# A nanobody against a DUF2249 domain

The target was a DUF2249 domain-containing protein from Rhodospirillales.

Target sequence: MPQATSHSTESIVDVRTLVPAQRHAKIFELVNGLAPGASFILVNDHDPKPLYYQLEAEYPKQFTWTYVERGPEVWRVAIGKIAQAA

Starting nanobody, numbered sequentially along the chain: QVQLVESGGGLVQPGGSLRLSCAASGFTVSSYLLAWFRQAPGKEREGVSWLSSRGGGSTYVDSVKDRFTISRHNANNTVYLQMNMLKPEDTAIYYCAALEGKRLGALDGDDYYWGQGTQVTVSS

Predicted starting complex, target first:
């Protein structure tokens, strides 16, 4: 079937079609809603490295960041929250 | 109104050092995420270092780690970037940047406030 995902909690989030305000709100929701050990793949039209630096600066050692595709046209990054003792 | 004014750029030999300063007005540096970016000729602007708005310390890209140090001096509302062991690859315009600390989800540089930039040239 051609549909990339069919699950309501699926890990792929494409923000390329959202206006900036919607992108910020979506990222805020996804990052704050990540359960320990969970992850999602962010799909963007450019390197989302500013978010990486924000996460590393504001939440050191709490998130993982793995490039799945490194452009030049499509950028995919797996962003996960580590499993830590609360 | 927010202003960031960089200074301290210049021409330096490889292996040399420079200290960049960024005087902030219109906000208190202690409440913002503070950053240095750079843009080399023909390249996209890239982040270099970040200083947490929440006391979480500093972060550096691998290429400058252990050579560059970001710091904040709250009394004079200024951000610094100490650059040691400079290489020709560090040649760029360096920009001071600030992001309000509660604004999670910055995907673009346009989400930050920016200074005018200061040129750093590392050449023998």
């Amino acid at each position: 079937m051609p549909q990339a995902t069919s699950h309501s909690t699926e890990s792929i989030v494409d923000v390329r079609t959202l206006v900036p305000a919607q992108r910020h709100a979506k990222i805020f929701e996804l990052v704050n809603g990540l359960a320990p050990g969970a992850s999602f793949i962010l799909v963007n039209d450019h390197d989302p490295k500013p978010l990486y630096y924000q996460l590393e600066a504001e939440y050191p050692k709490q998130f993982t960041w793995t490039y799945v595709e490194r452009g030049p046209e499509v950028w995919r990054v797996a962003i996960g929250k580590i499993a830590q003792a609360a | 109104q927010v202003q960031l004014v960089e200074s301290g750029g210049g021409l330096v030999q490889p292996g040399g050092s420079l200290r960049l300063s960024c005087a902030a007005s219109g906000f208190t540096v202690s409440s913002y995420l503070l950053a240095w970016f750079r843009q080399a000729p023909g390249k996209e602007r890239e982040g270099v270092s970040w200083l947490s708005s929440r006391g979480g310390g500093s972060t550096y890209v691998d290429s400058v780690k252990d050579r560059f140090t970001i710091s904040r001096h709250n009394a004079n509302n200024t951000v610094y970037l100490q650059m040691n062991m400079l290489k020709p690859e560090d040649t760029a315009i360096y920009y001071c940047a600030a992001l309000e600390g509660k604004r999670l989800g910055a995907l673009d540089g346009d989400d930050y406030y920016w200074g005018q930039g200061t040129q750093v040239t590392v050449s023998s």

All structures and binding outcomes here came from prediction, and none was measured.

## CDR3 and its flanking loops

The first variant combined p.Ser53Asp, p.Gly105Ser and p.Tyr112Ser, and its predicted effect was strongly unfavorable for binding. No reliable pose emerged, so the starting design remained the reference. In it, CDR2 Ser53 hydrogen-bonded to target Glu58, the backbone of CDR3 Gly105 bonded to target Gln54, and Tyr112 grazed target Pro50 and Gln54. Aspartate might have repelled Glu58, and serine might have crowded the glycine site.

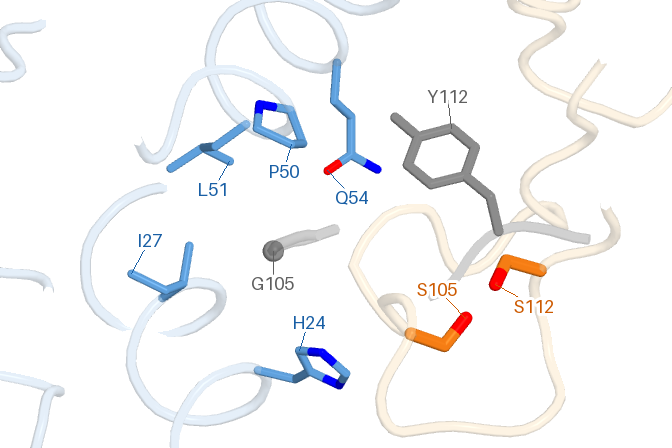
Substitutions p.Gly105Ser and p.Tyr112Ser, overlaid on the earlier pose near target His24, Pro50 and Gln54, with old side chains gray, new ones orange and target residues blue. Throughout, dashed lines are the polar contacts of just the one model drawn; the text counts only contacts that most of the models share.

The p.Leu33Ile and p.Leu107Met changes were about neutral for predicted binding and were not kept. In CDR1, Ile33 retained target Ala57 and Glu58 but lost Gln54. In CDR3, Met107 kept contact with target Ile27 and the backbone bond to His46, exchanging Arg23 and Leu51 for Asn44. Both sites apparently tolerated another hydrophobic shape.

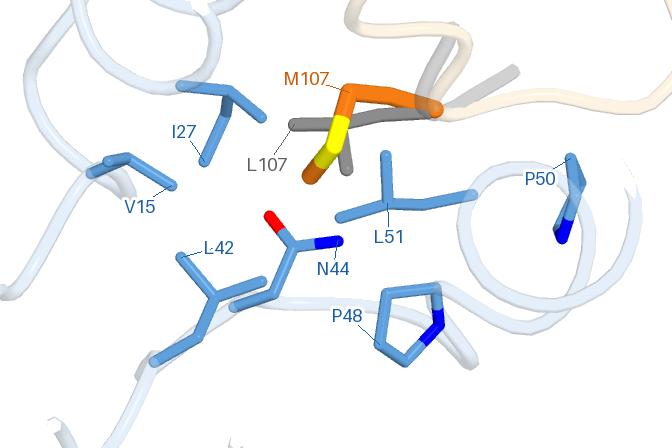
Substitution p.Leu107Met beside target Ile27, Asn44 and Leu51.

Introduced into the reference, p.Leu99Ile and p.Gly109Tyr produced a large predicted gain in binding, and this variant became the reference. Gly109 in CDR3 had made no lasting contact, whereas tyrosine lay against target Pro50 and Tyr53. Ile99 had less contact with target Gln54 than leucine had, and binder Asp111 released target His24. Aromatic rings pack well against proline and tyrosine, making Tyr109 the likelier contributor, although it was not tested alone.

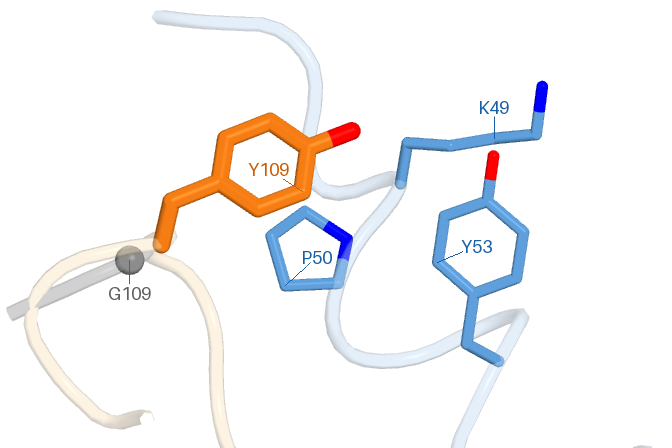
Substitution p.Gly109Tyr beside target Lys49, Pro50 and Tyr53.

Together, p.Ser53Pro and p.Tyr109Phe pushed predicted binding sharply downward. Phe109 preserved the ring contacts with target Pro50 and Tyr53. Pro53, with neither a hydroxyl nor a backbone NH, rested against target Glu58 without hydrogen-bonding, and binder Ser52 also lost its bond to that residue. Leaving the carboxylate without these donors was a plausible cost.

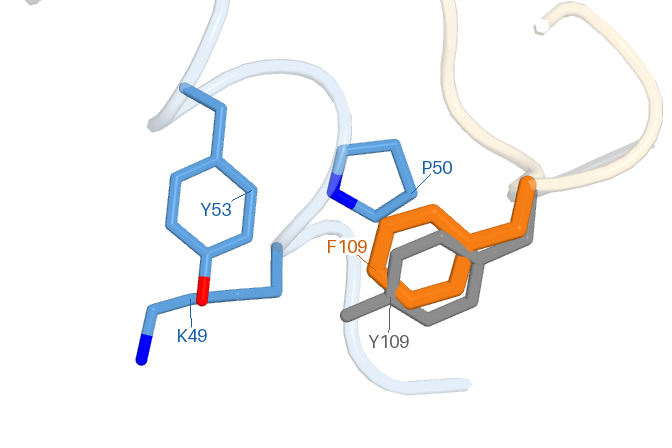
Substitution p.Tyr109Phe beside target Lys49, Pro50 and Tyr53.

## The hydrophobic face of the target helices

Binding was modelled for p.Leu33Gly, p.Leu104Ile and p.Leu107Ile, which together hurt it. Gly33 gave up packing against target Gln54, Ala57 and Glu58 for a backbone bond to Glu58. In CDR3, Ile104 lost target Phe28 and the backbone bond to His24 but reached Glu58, while Ile107 kept leucine's contacts and added target Pro48. Removing the side chain at 33 may have left the helix poorly covered.

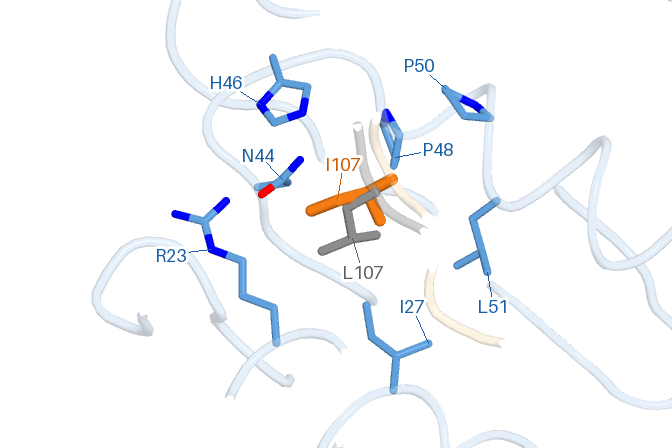
Substitution p.Leu107Ile among target Arg23, Ile27, Pro48 and Leu51.

When placed in the reference, p.Leu33Met, p.Ile99Gly and p.Leu104Tyr seemed unfavorable to predicted binding. Met33 lost target Glu58, and Gly99 lost a marginal contact with target Gln54. Tyr104 added target Leu55 and a hydrogen bond to Asn32, but the backbone bonds from binder 104 to target His24 and binder 103 to target Gln54 disappeared. The larger ring or the more flexible glycine may have shifted CDR3.

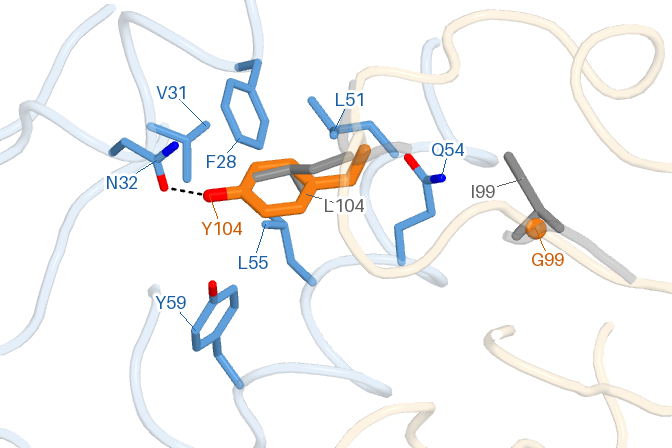
Substitutions p.Leu104Tyr and p.Ile99Gly near target Phe28, Asn32, Gln54 and Leu55.

For p.Ser53Ala with p.Tyr109Glu, the predicted effect on binding was strongly unfavorable. Ala53 kept the backbone bond to target Glu58 but lacked serine's side-chain bond. Glu109 only brushed target Pro50 and left Tyr53, suggesting that a flexible, charged chain was a poor replacement for a ring.

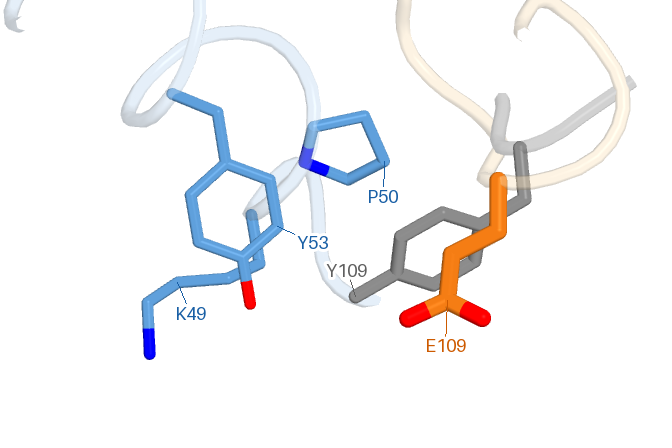
Substitution p.Tyr109Glu beside target Lys49, Pro50 and Tyr53.

The p.Leu33Phe, p.Leu104Ile and p.Asp108Gln changes helped predicted binding and were carried forward as the new reference. Phe33 kept target Ala57 and exchanged Gln54 and Glu58 for aromatic Tyr53. Ile104 again traded target Phe28 for Glu58, this time retaining its backbone bond to His24, to which binder Arg103 added another. In CDR3, Gln108 engaged target His46 as aspartate had, so that contact needed no negative charge. Since p.Leu104Ile had also appeared in a weaker variant, its companions may have mattered more.

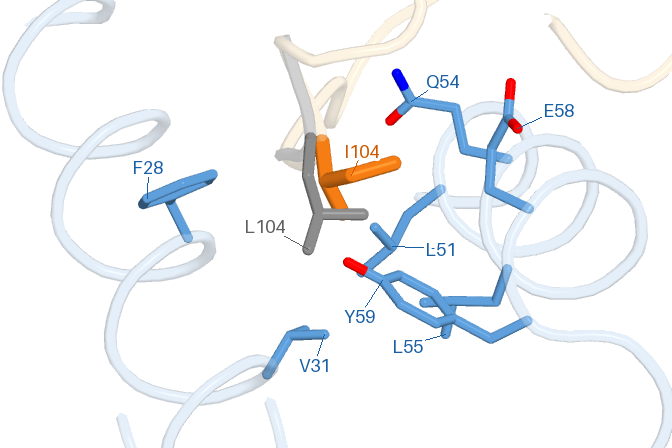
Substitution p.Leu104Ile among target Phe28, Val31, Gln54, Glu58 and Tyr59.

## Around target Pro50 and Tyr53

In the new reference, p.Tyr109Arg and p.Tyr112Phe produced a large loss in predicted binding. Arg109 left target Tyr53 and scarcely reached Pro50, much as glutamate had, so neither charge appeared to replace the ring. Phe112 stayed against target Pro50 and added Gln54 but, lacking a hydroxyl, lost the hydrogen bond to the Pro50 backbone.

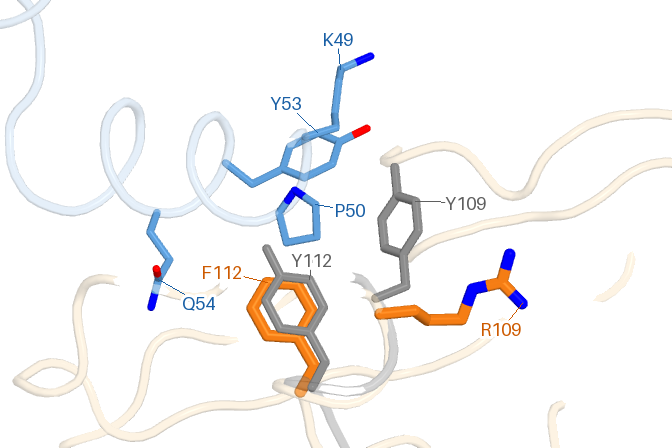
Substitutions p.Tyr112Phe and p.Tyr109Arg near target Pro50, Tyr53 and Gln54.

The pair p.Ile99Ser and p.Tyr109Leu drove predicted binding steeply downward. The complex could not be modelled with confidence, so the new contacts were unknown. Ile99 had only skimmed target Gln54 but might have supported CDR3 internally, and leucine lacked the flat face that Tyr109 had offered to target Pro50 and Tyr53.

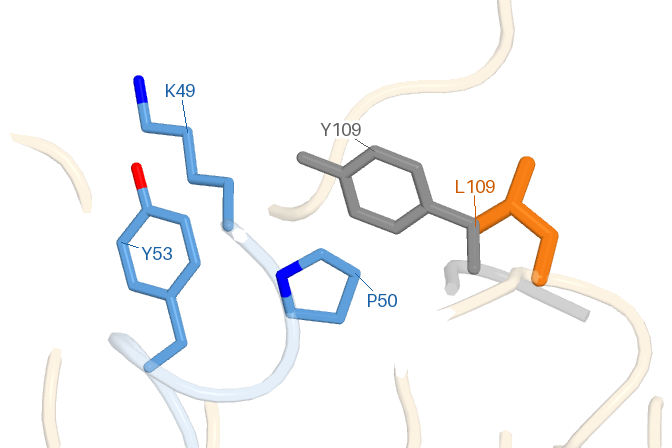
Substitution p.Tyr109Leu near target Lys49, Pro50 and Tyr53.

Binding was computed for p.Lys102Met, p.Arg103Tyr and p.Tyr112Trp, which hurt it greatly. Met102, like lysine, stayed at the fringe of target Phe28. Tyr103 rested against target His24 in place of a backbone bond to it, while keeping the bond to Gln54. Trp112 reached target Tyr53 but lost the bond to the Pro50 backbone. The added aromatic surface apparently did not repay the lost hydrogen bonds.

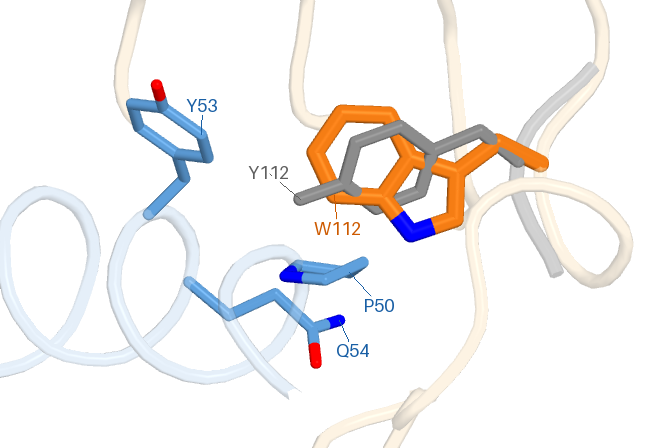
Substitution p.Tyr112Trp beside target Pro50, Tyr53 and Gln54.

In the predictions, p.Gly101Arg with p.Tyr109Phe appeared highly unfavorable to binding. Gly101 had lain at the edge of target Glu58, yet arginine made no lasting contact. Phe109 again held target Pro50 and Tyr53, while binder residues 103, 104 and 106 lost contacts with target His24, Gln54 and Pro50, respectively. Replacing glycine may have distorted CDR3. However, both Phe109 variants fared poorly, so the tyrosine hydroxyl may have mattered in a way the contacts did not reveal.

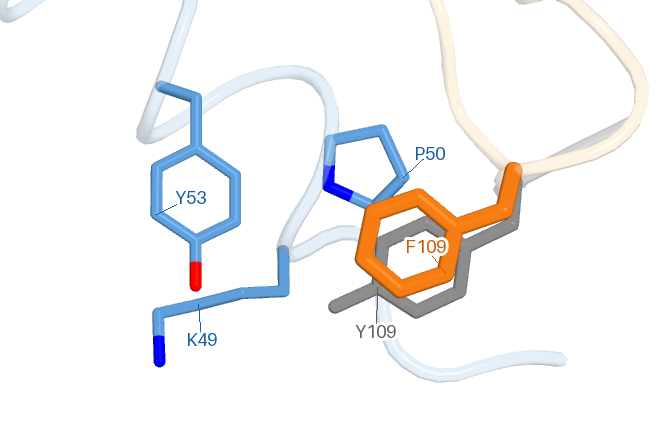
Substitution p.Tyr109Phe near target Lys49, Pro50 and Tyr53.

## CDR2 and the CDR3 backbone

For p.Ser52Tyr with p.Tyr109Gln, the computed effect on binding was markedly unfavorable. Ser52 had sat against target Ala57 and hydrogen-bonded to Glu58. Tyrosine, probably too bulky for that space, contacted target Pro60 instead, and binder Ser53 lost its backbone bond to Glu58. Gln109 lost target Tyr53 and kept only a slight contact with Pro50.

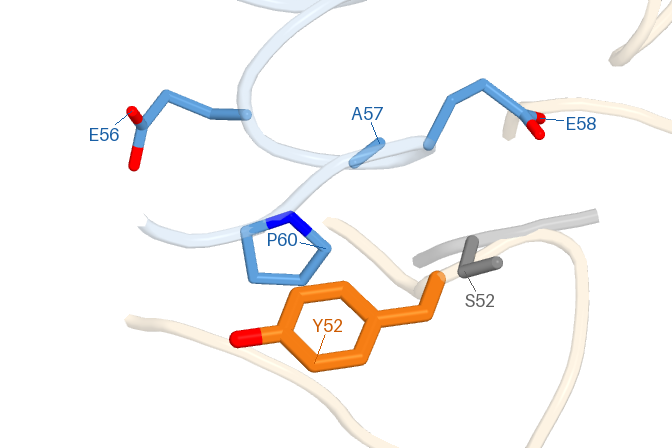
Substitution p.Ser52Tyr near target Ala57, Glu58 and Pro60.

The p.Leu51Ser, p.Ser53Arg and p.Leu107Gln changes hurt predicted binding. Binder position 51 remained marginal to target Ala57, while Arg53 replaced serine's side-chain bond to target Glu58 with a salt bridge. Gln107 gained target Arg23 and hydrogen bonds to Asn44 and His46 but lost Leu51, and binder Tyr109 left target Tyr53. The new polar contacts may not have offset the lost hydrophobic packing.

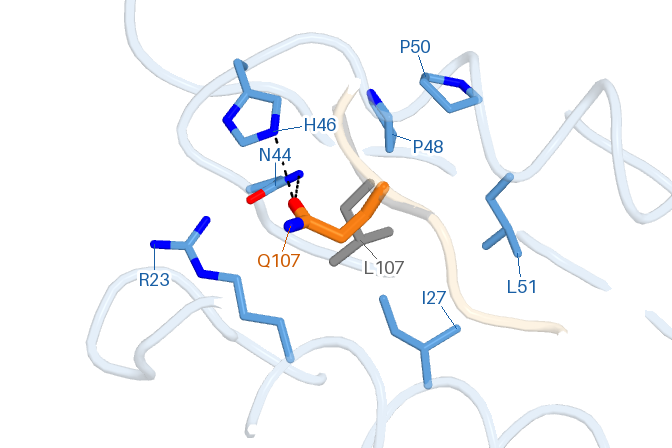
Substitution p.Leu107Gln among target Arg23, Ile27, Asn44, His46 and Leu51.

Added to the reference, p.Arg54Lys, p.Ile104Leu and p.Ala106Pro produced a large predicted loss in binding. In CDR2, Lys54 bonded to the backbone of target Glu58, which arginine had only grazed. Leu104 regained target Phe28 but lost Val31, Glu58, Tyr59 and the bond to His24. Pro106 kept the backbone pairing with target Leu51 but lost the bond to Gln54. Leucine had served at 104 in earlier references, so the rigid proline was the likelier cause.

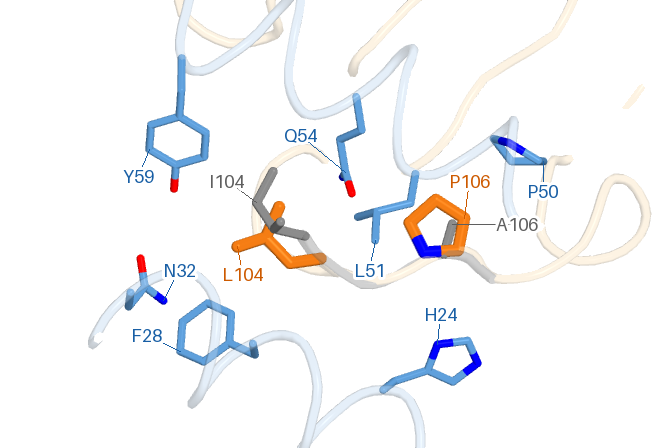
Substitutions p.Ile104Leu and p.Ala106Pro near target His24, Phe28, Leu51 and Gln54.

Together, p.Leu51Gly, p.Thr59Pro and p.Tyr112Trp sent predicted binding far downward. Gly51 remained peripheral to target Ala57, and Pro59 met target Glu56 where threonine had made no stable contact. Trp112 again gained target Tyr53 at the expense of the Pro50 backbone bond. That loss may have contributed, as may strain from glycine and proline in the strands flanking the CDR2 turn.

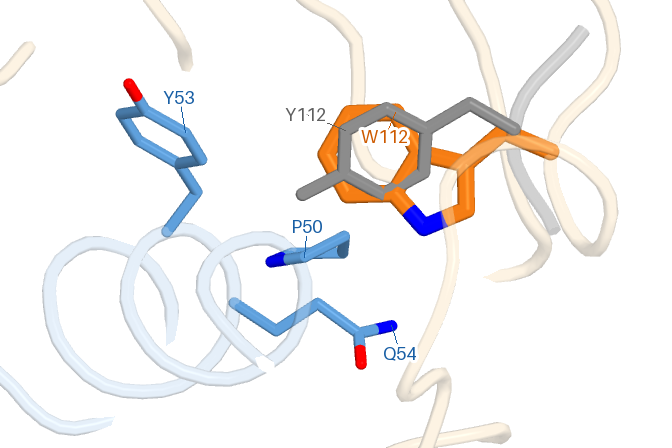
Substitution p.Tyr112Trp near target Pro50, Tyr53 and Gln54.

## What the target favored

The best design carried p.Leu33Phe, p.Leu99Ile, p.Leu104Ile, p.Asp108Gln and p.Gly109Tyr. Its interface was confidently modelled, and its predicted binding far exceeded that of the starting nanobody.

Its sequence: QVQLVESGGGLVQPGGSLRLSCAASGFTVSSYFLAWFRQAPGKEREGVSWLSSRGGGSTYVDSVKDRFTISRHNANNTVYLQMNMLKPEDTAIYYCAAIEGKRIGALQYDDYYWGQGTQVTVSS

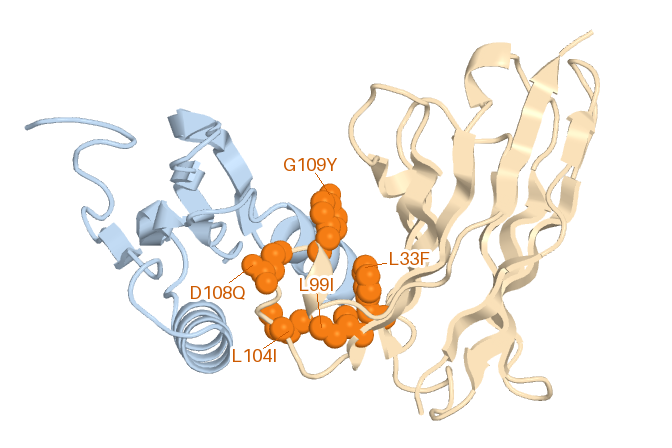
The whole final complex, with the target pale blue, the binder pale orange and side chains that differ from the start as orange spheres.

The predictions favored aromatic cover for target Pro50, Tyr53 and Ala57, supplied by binder Phe33, Phe37, Trp50, Tyr109 and Tyr112. Tyrosine was preferred at both 109 and 112, with Tyr112 also bonding to the Pro50 backbone. Target Glu58 was best served by small hydrogen-bond donors, the binder's Ser52 and Ser53.

Binder residues 103 to 106 anchored CDR3 through backbone bonds to target His24, Leu51 and Gln54, with small residues at 105 and 106. Aliphatic side chains suited binder 104, against target Val31 and Tyr59, and binder 107, against target Ile27 and Leu51. A polar residue at 108 suited target His46.

The predictions disfavored variants that removed the ring at 109, replaced Tyr112, put bulk at 52, placed proline at 53 or 106, or replaced Gly101 or Gly105. Because substitutions always came in groups, these preferences remained inferences, best supported where they recurred.